The target is a DUF721 domain-containing protein from Bacteroidota, possibly represented here by a single domain. Its binding site is a strand surface where hydrophobic side chains lie among lysines, with helices and loops alongside.

Target sequence: MYKKKNPHPASIRKSEATPLGQVINEMFDAYHLNRKVDQTQVVNLWPKIMGKAIASRTKGVFMKDSKLFVTVESSALKQELHMSKERIIYLFREELGKEVVKEIVLL

The starting design is a 72-residue minibinder: SDAAARARLRERYRAARRVAEERGLMGNPDLRQYAEAGPDLLEGDDDDEEVSVPNLSQLVARFEELVREALQ

The binder meets the site with its second helix, its third helix and the loop between them. They cover the target's Phe62, Phe69 and Leu107 and reach its Lys64, Lys67 and Lys78. All structures here are computed, so read every effect on binding as a prediction, not a measurement. Each mutant is made from the current lead, which at first is the starting design, and is compared with it.

Is V51W expected to increase the binder's affinity for the target? No, a large decrease is expected. Val51, in the binder's loop, rests against the target's Phe62 and Lys64. With tryptophan there, no reliable bound arrangement emerges, perhaps because the large ring cannot reproduce valine's fit.

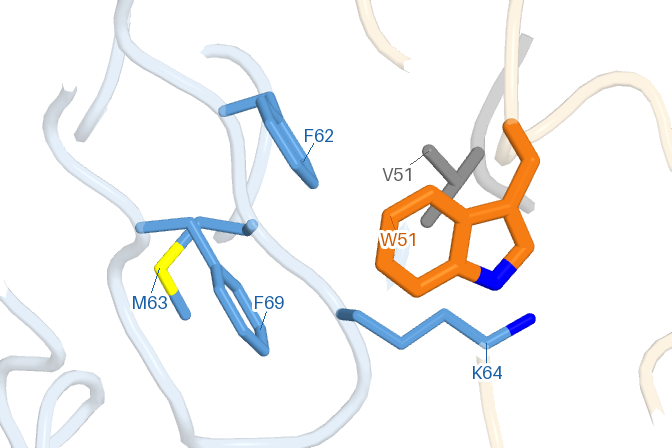
V51W beside the target's Phe62, Met63, Lys64 and Phe69, with the old side chain gray, the new one orange and target residues blue. Each close-up shows one of several predicted models, with close polar atoms joined by dashes; a bond that most other predictions lack is treated as absent in the text.

Does the D30Q mutant outperform the current lead in predicted binding? No, they perform alike. Asp30, on the binder's second helix, forms a salt bridge with the target's Lys78, whereas neutral glutamine only grazes that lysine. A long polar side chain apparently suffices in this design, but the replacement is not kept.

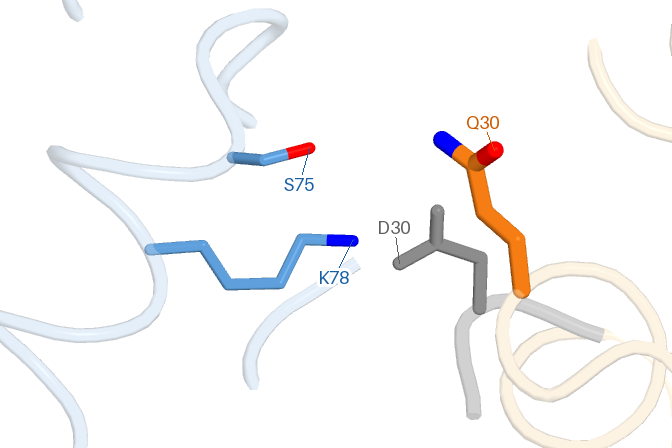
D30Q with the target's Ser75 and Lys78.

Is the Y34M mutant predicted to be the better binder? No, it is predicted to be comparable. Methionine lies against the target's Leu107, as tyrosine does from this spot on the second helix. The binder shifts, gaining a hydrogen bond from its Gln58 to the target's Thr71. Its Asp40 loses a salt bridge to Lys67, and its Glu50 loses a hydrogen bond to Gln39 and packing against Lys64. Tyr34 stays.

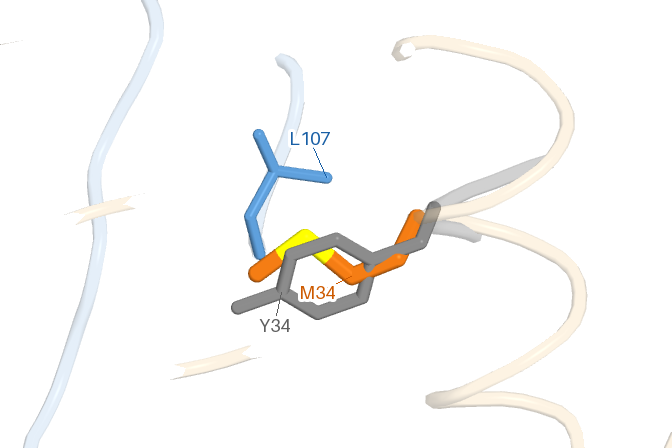
Y34M with the target's Leu107.

True or false: L41P would cost the binder some of its predicted binding. True, and the loss is large. Leu41, on the second helix, nestles among the target's Phe62, Lys64 and Phe69, and the proline mutant cannot be placed with confidence. Proline lacks leucine's hydrophobic reach and tends to disrupt helices, so either could be responsible.

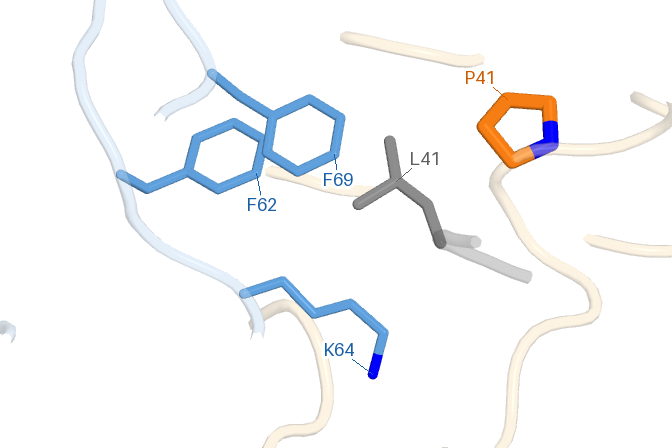
L41P, laid onto the earlier design's pose, with the target's Phe62, Lys64 and Phe69.

Suppose a colleague expects N55F to bind more poorly than the current lead. Do the predictions agree? Yes, and by a wide margin. Asn55, on the binder's third helix, sits against the target's Phe62. Pairing two aromatic rings sounds attractive, yet the mutant has no convincing bound position, suggesting that a rigid ring does not fit here.

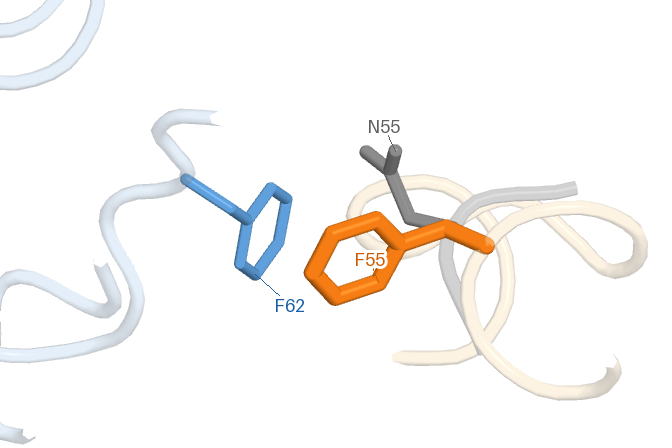
N55F with the target's Phe62.

Is Q33E expected to raise affinity? Yes, an increase is expected. Both glutamine and glutamate, on the binder's second helix, only brush the target's Val105, Leu106 and Leu107, so direct contacts do not explain the gain. Added negative charge may suit a site rich in lysines. This mutant becomes the current lead, and Glu33 is carried forward.

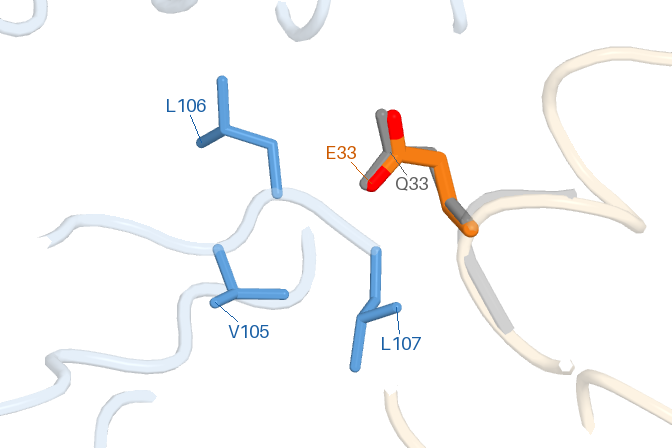
Q33E with the target's Val105, Leu106 and Leu107.

Does N55R beat the current lead in modeled binding? No, the two are about level. Arginine keeps asparagine's contact with the target's Phe62, while the binder's Asp40 moves its packing from Lys64 to Lys67 and draws away from Asp65. Size alone seems not to be the obstacle at position 55, since a long, flexible, polar side chain is accepted. Asn55 remains.

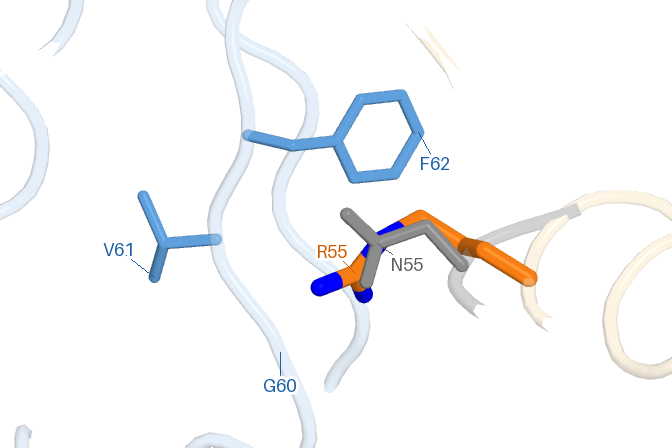
N55R with the target's Gly60, Val61 and Phe62.

Is the D30L mutant predicted to bind better? No, it is predicted to bind worse. Leucine touches the target's Lys78 but cannot form aspartate's salt bridge, and the binder's Asp40 also loses its packing against Lys64. Since glutamine was tolerated earlier, the trouble may be the loss of polarity as much as the loss of charge.

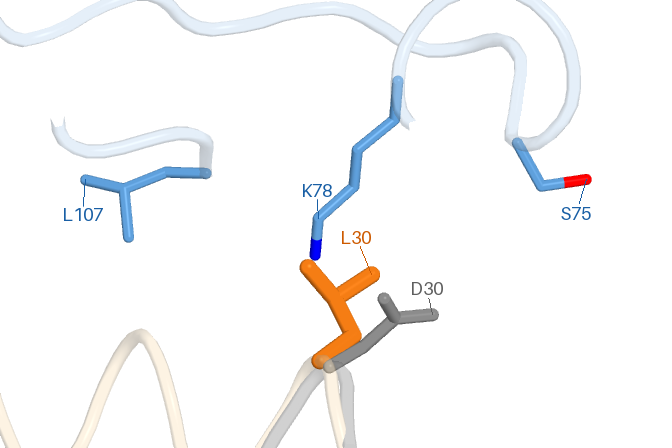
D30L with the target's Ser75, Lys78 and Leu107.

True or false: D30Y would weaken predicted binding. True, and severely. The binder gives up the aspartate that pairs with the target's Lys78, and no trustworthy complex is found. Tyrosine has a hydroxyl, but it sits on a bulky ring that may be hard to accommodate here.

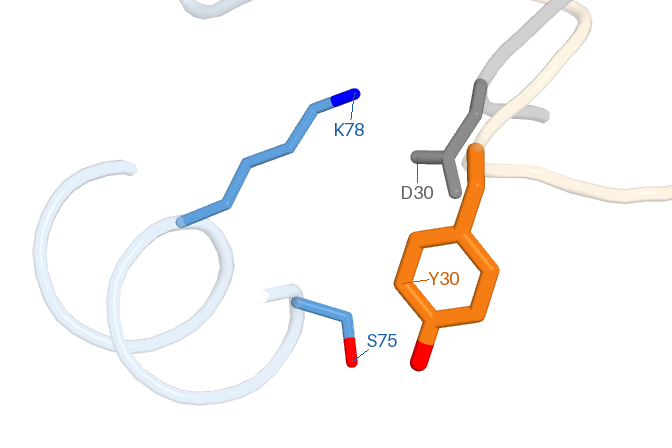
D30Y with the target's Ser75 and Lys78.

Would a colleague be justified in expecting poorer binding from Q58E? Yes, predicted binding falls. Gln58, on the binder's third helix, lightly touches the target's Lys59 and Thr71. Glutamate keeps only the faint contact with Lys59 and makes no salt bridge to it. A nearby lysine is evidently no guarantee that an acid will help.

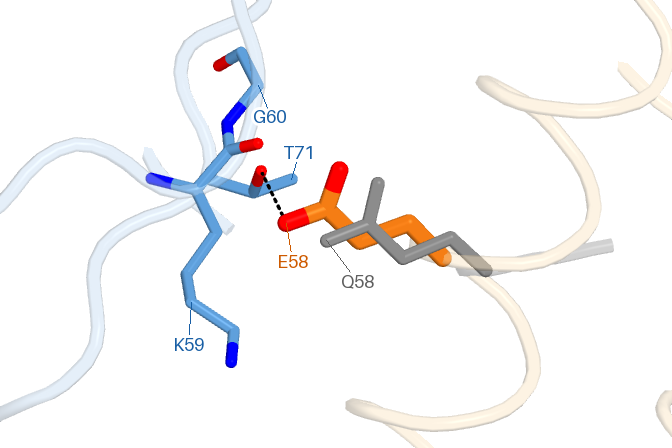
Q58E with the target's Lys59, Gly60 and Thr71.

Is an increase in affinity expected from D40I? No, a decrease is expected. Asp40, on the binder's second helix, packs against the target's Lys64 and forms a salt bridge with Lys67, though it lies near the similarly charged Asp65. Isoleucine keeps only the Lys64 packing. Losing the Lys67 bridge probably outweighs both the relief from repulsion and a new salt bridge between the binder's Glu33 and the target's Lys78.

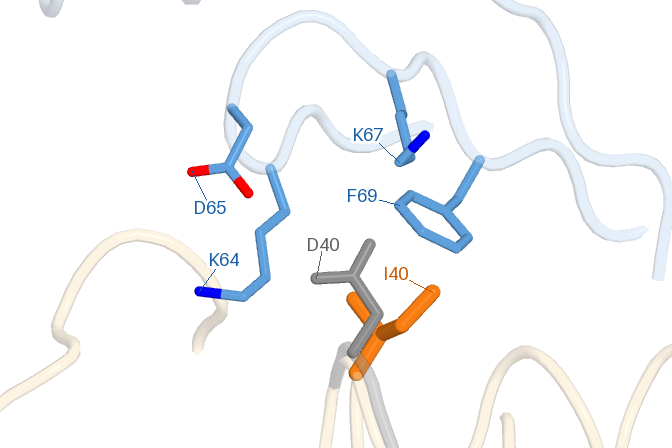
D40I with the target's Lys64, Asp65, Lys67 and Phe69.

Does the L41E mutant outperform the current lead? No, its predicted binding is far weaker. Leucine's packing against the target's Phe62, Lys64 and Phe69 gives way to an uncertain placement of the whole binder. Glutamate is comfortable in helices, so this result and the proline result together suggest that the hydrophobic side chain itself matters.

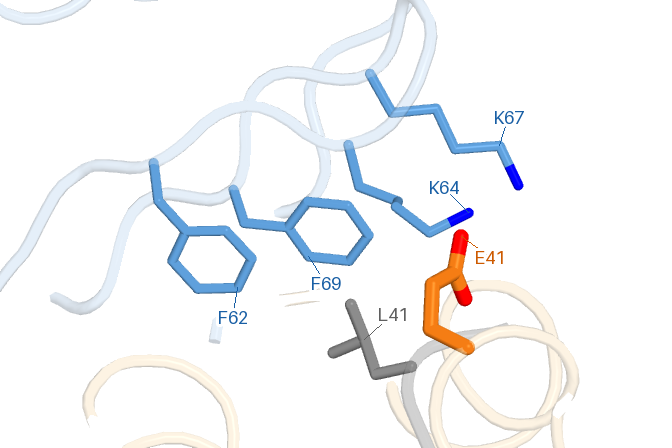
L41E with the target's Phe62, Lys64, Lys67 and Phe69.

Is V51T predicted to make the better binder? No, a much worse one. Threonine has nearly valine's shape, with a hydroxyl in place of a methyl, yet the loop's contact with the target's Phe62 and Lys64 is no longer modeled reliably. With tryptophan also disfavored, the position appears to need a side chain that is both compact and nonpolar.

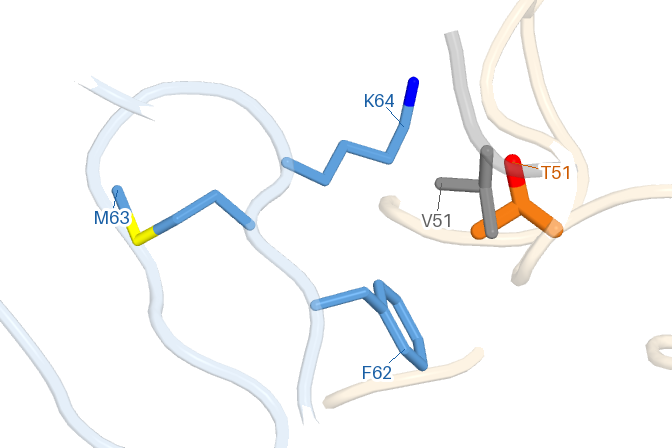
V51T with the target's Phe62, Met63 and Lys64.

True or false: N55Y would sacrifice some predicted binding. True, a great deal of it. Where asparagine lies against the target's Phe62, tyrosine leaves the binder without a dependable pose, just as phenylalanine does. The hydroxyl offers no rescue, which points to the rigid ring as the likely difficulty.

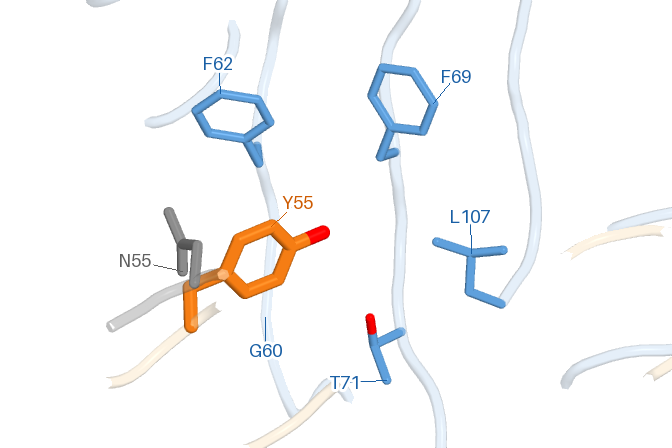
N55Y with the target's Gly60, Phe62, Phe69, Thr71 and Leu107.

A colleague suspects that Q58Y binds more poorly than the current lead. Is that the prediction? Yes, it is. Tyrosine packs against the target's Lys59 and Thr71, which glutamine only skims, so more contact does not always help. The binder's Arg62 also comes near the target's Lys78, and that repulsion may contribute, although the binder's Asp40 moves clear of Asp65.

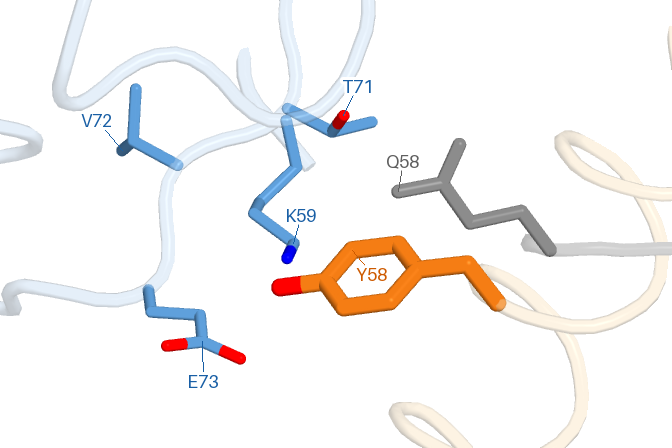
Q58Y with the target's Lys59, Thr71, Val72 and Glu73.

Should we expect D30S to increase affinity? No, we should expect a decrease. Serine trades the salt bridge to the target's Lys78 for a hydrogen bond, and the binder's Asp40 loses its packing against Lys64. Polarity alone seems insufficient at position 30. The contacts do not show why glutamine, which scarcely meets the lysine, was tolerated in the starting design.

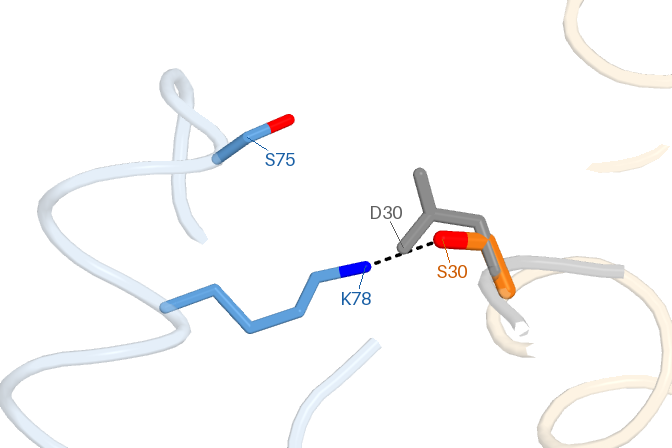
D30S with the target's Ser75 and Lys78.

Does E33D outperform the current lead in predicted binding? Yes, by a large margin. Glutamate only skirts the target's Val105, Leu106 and Leu107, whereas the shorter aspartate forms a salt bridge with Lys78. The charge is unchanged, so its placement probably makes the difference.

The wider interface adjusts too. The binder's Asp30 and Gln58 gain hydrogen bonds to the target's Ser75 and Thr71, respectively, and its loop residue Asp48 gains a salt bridge to Lys64. Its Asp40 withdraws from Lys64 and Asp65, and its Leu59 leaves Leu107. The gain may reflect this whole rearrangement, and the Asp33 mutant becomes the current lead.

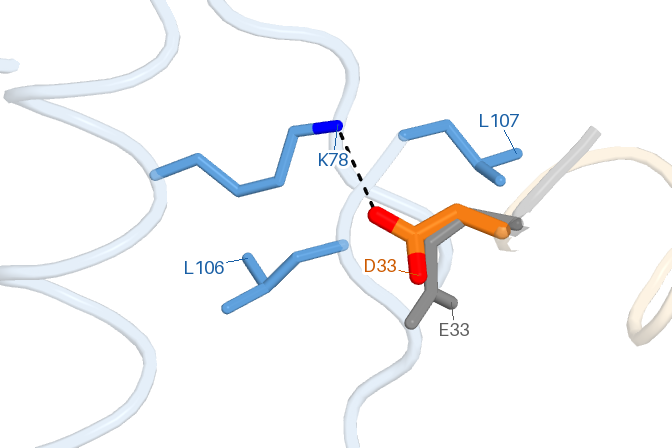
E33D, with the old binder laid onto the new pose, beside the target's Lys78, Leu106 and Leu107.

Is the L59I mutant predicted to be the stronger binder? No, the two are predicted to be comparable. Either side chain rests on the target's Phe62 from the binder's third helix, which likely explains the tolerance. The binder's Gln58 stops packing against Thr71, and its Arg62 against Lys59 and Thr71, with no apparent net cost. Leu59 is retained.

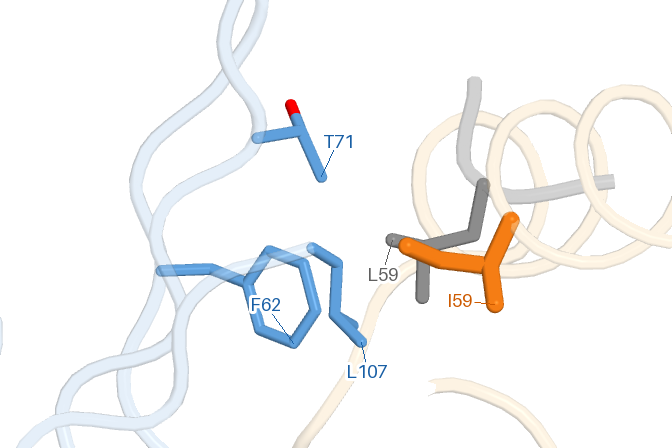
L59I with the target's Phe62, Thr71 and Leu107.

True or false: D40E would cost the binder some predicted binding. False, it gains. Glutamate keeps aspartate's salt bridge to the target's Lys67 and also packs against Lys64 and Lys67. The binder's Leu59 regains Leu107, while its Gln58 loses the hydrogen bond to Thr71. The extra methylene seems to add enough contact, without giving up the charge as isoleucine did, to offset a closer approach to the target's Asp65. Glu40 is kept.

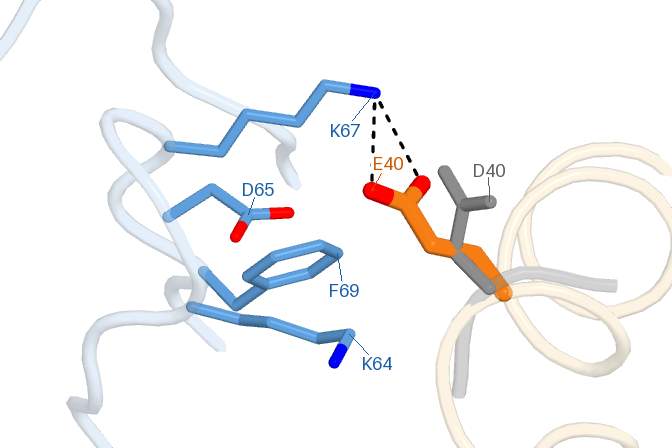
D40E with the target's Lys64, Asp65, Lys67 and Phe69.

The best design overall is therefore Q33D+D40E relative to the start. It is predicted to bind far better than the starting design, and its interface is modeled with confidence.

Final sequence: SDAAARARLRERYRAARRVAEERGLMGNPDLRDYAEAGPELLEGDDDDEEVSVPNLSQLVARFEELVREALQ

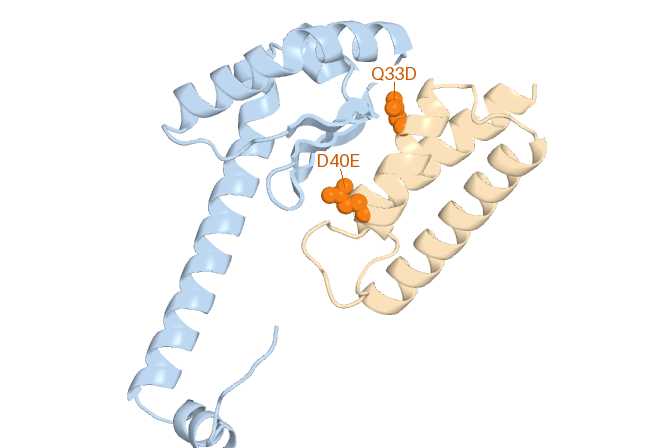
The whole final complex, with the target pale blue, the binder pale orange and the side chains changed by Q33D+D40E as orange spheres.

What does this target want from a binder? The predictions favor a closely fitted hydrophobic center, with the binder's Leu41 and Val51 against the target's Phe62 and Lys64, and Leu41 also reaching Phe69. The binder's Tyr34, Ala37 and Leu59 cover Leu107, and there is some freedom here, since methionine serves at 34 and isoleucine at 59. Asparagine or flexible arginine suits binder position 55, beside Phe62.

Around that center, the predictions favor acids of suitable length facing the target's lysines: aspartates at binder positions 30 and 33 for Lys78, and glutamate at 40 for Lys67. In the final model, the binder's Asp48 and Glu50 also pair with Lys64, and Glu50 with Arg35.

The predictions argue against proline or glutamate at 41, tryptophan or threonine at 51, and aromatic rings at 55. They also discourage leucine, serine and especially tyrosine at 30, and trading the acid at 40 for isoleucine. At 58, they prefer glutamine to both glutamate and tyrosine.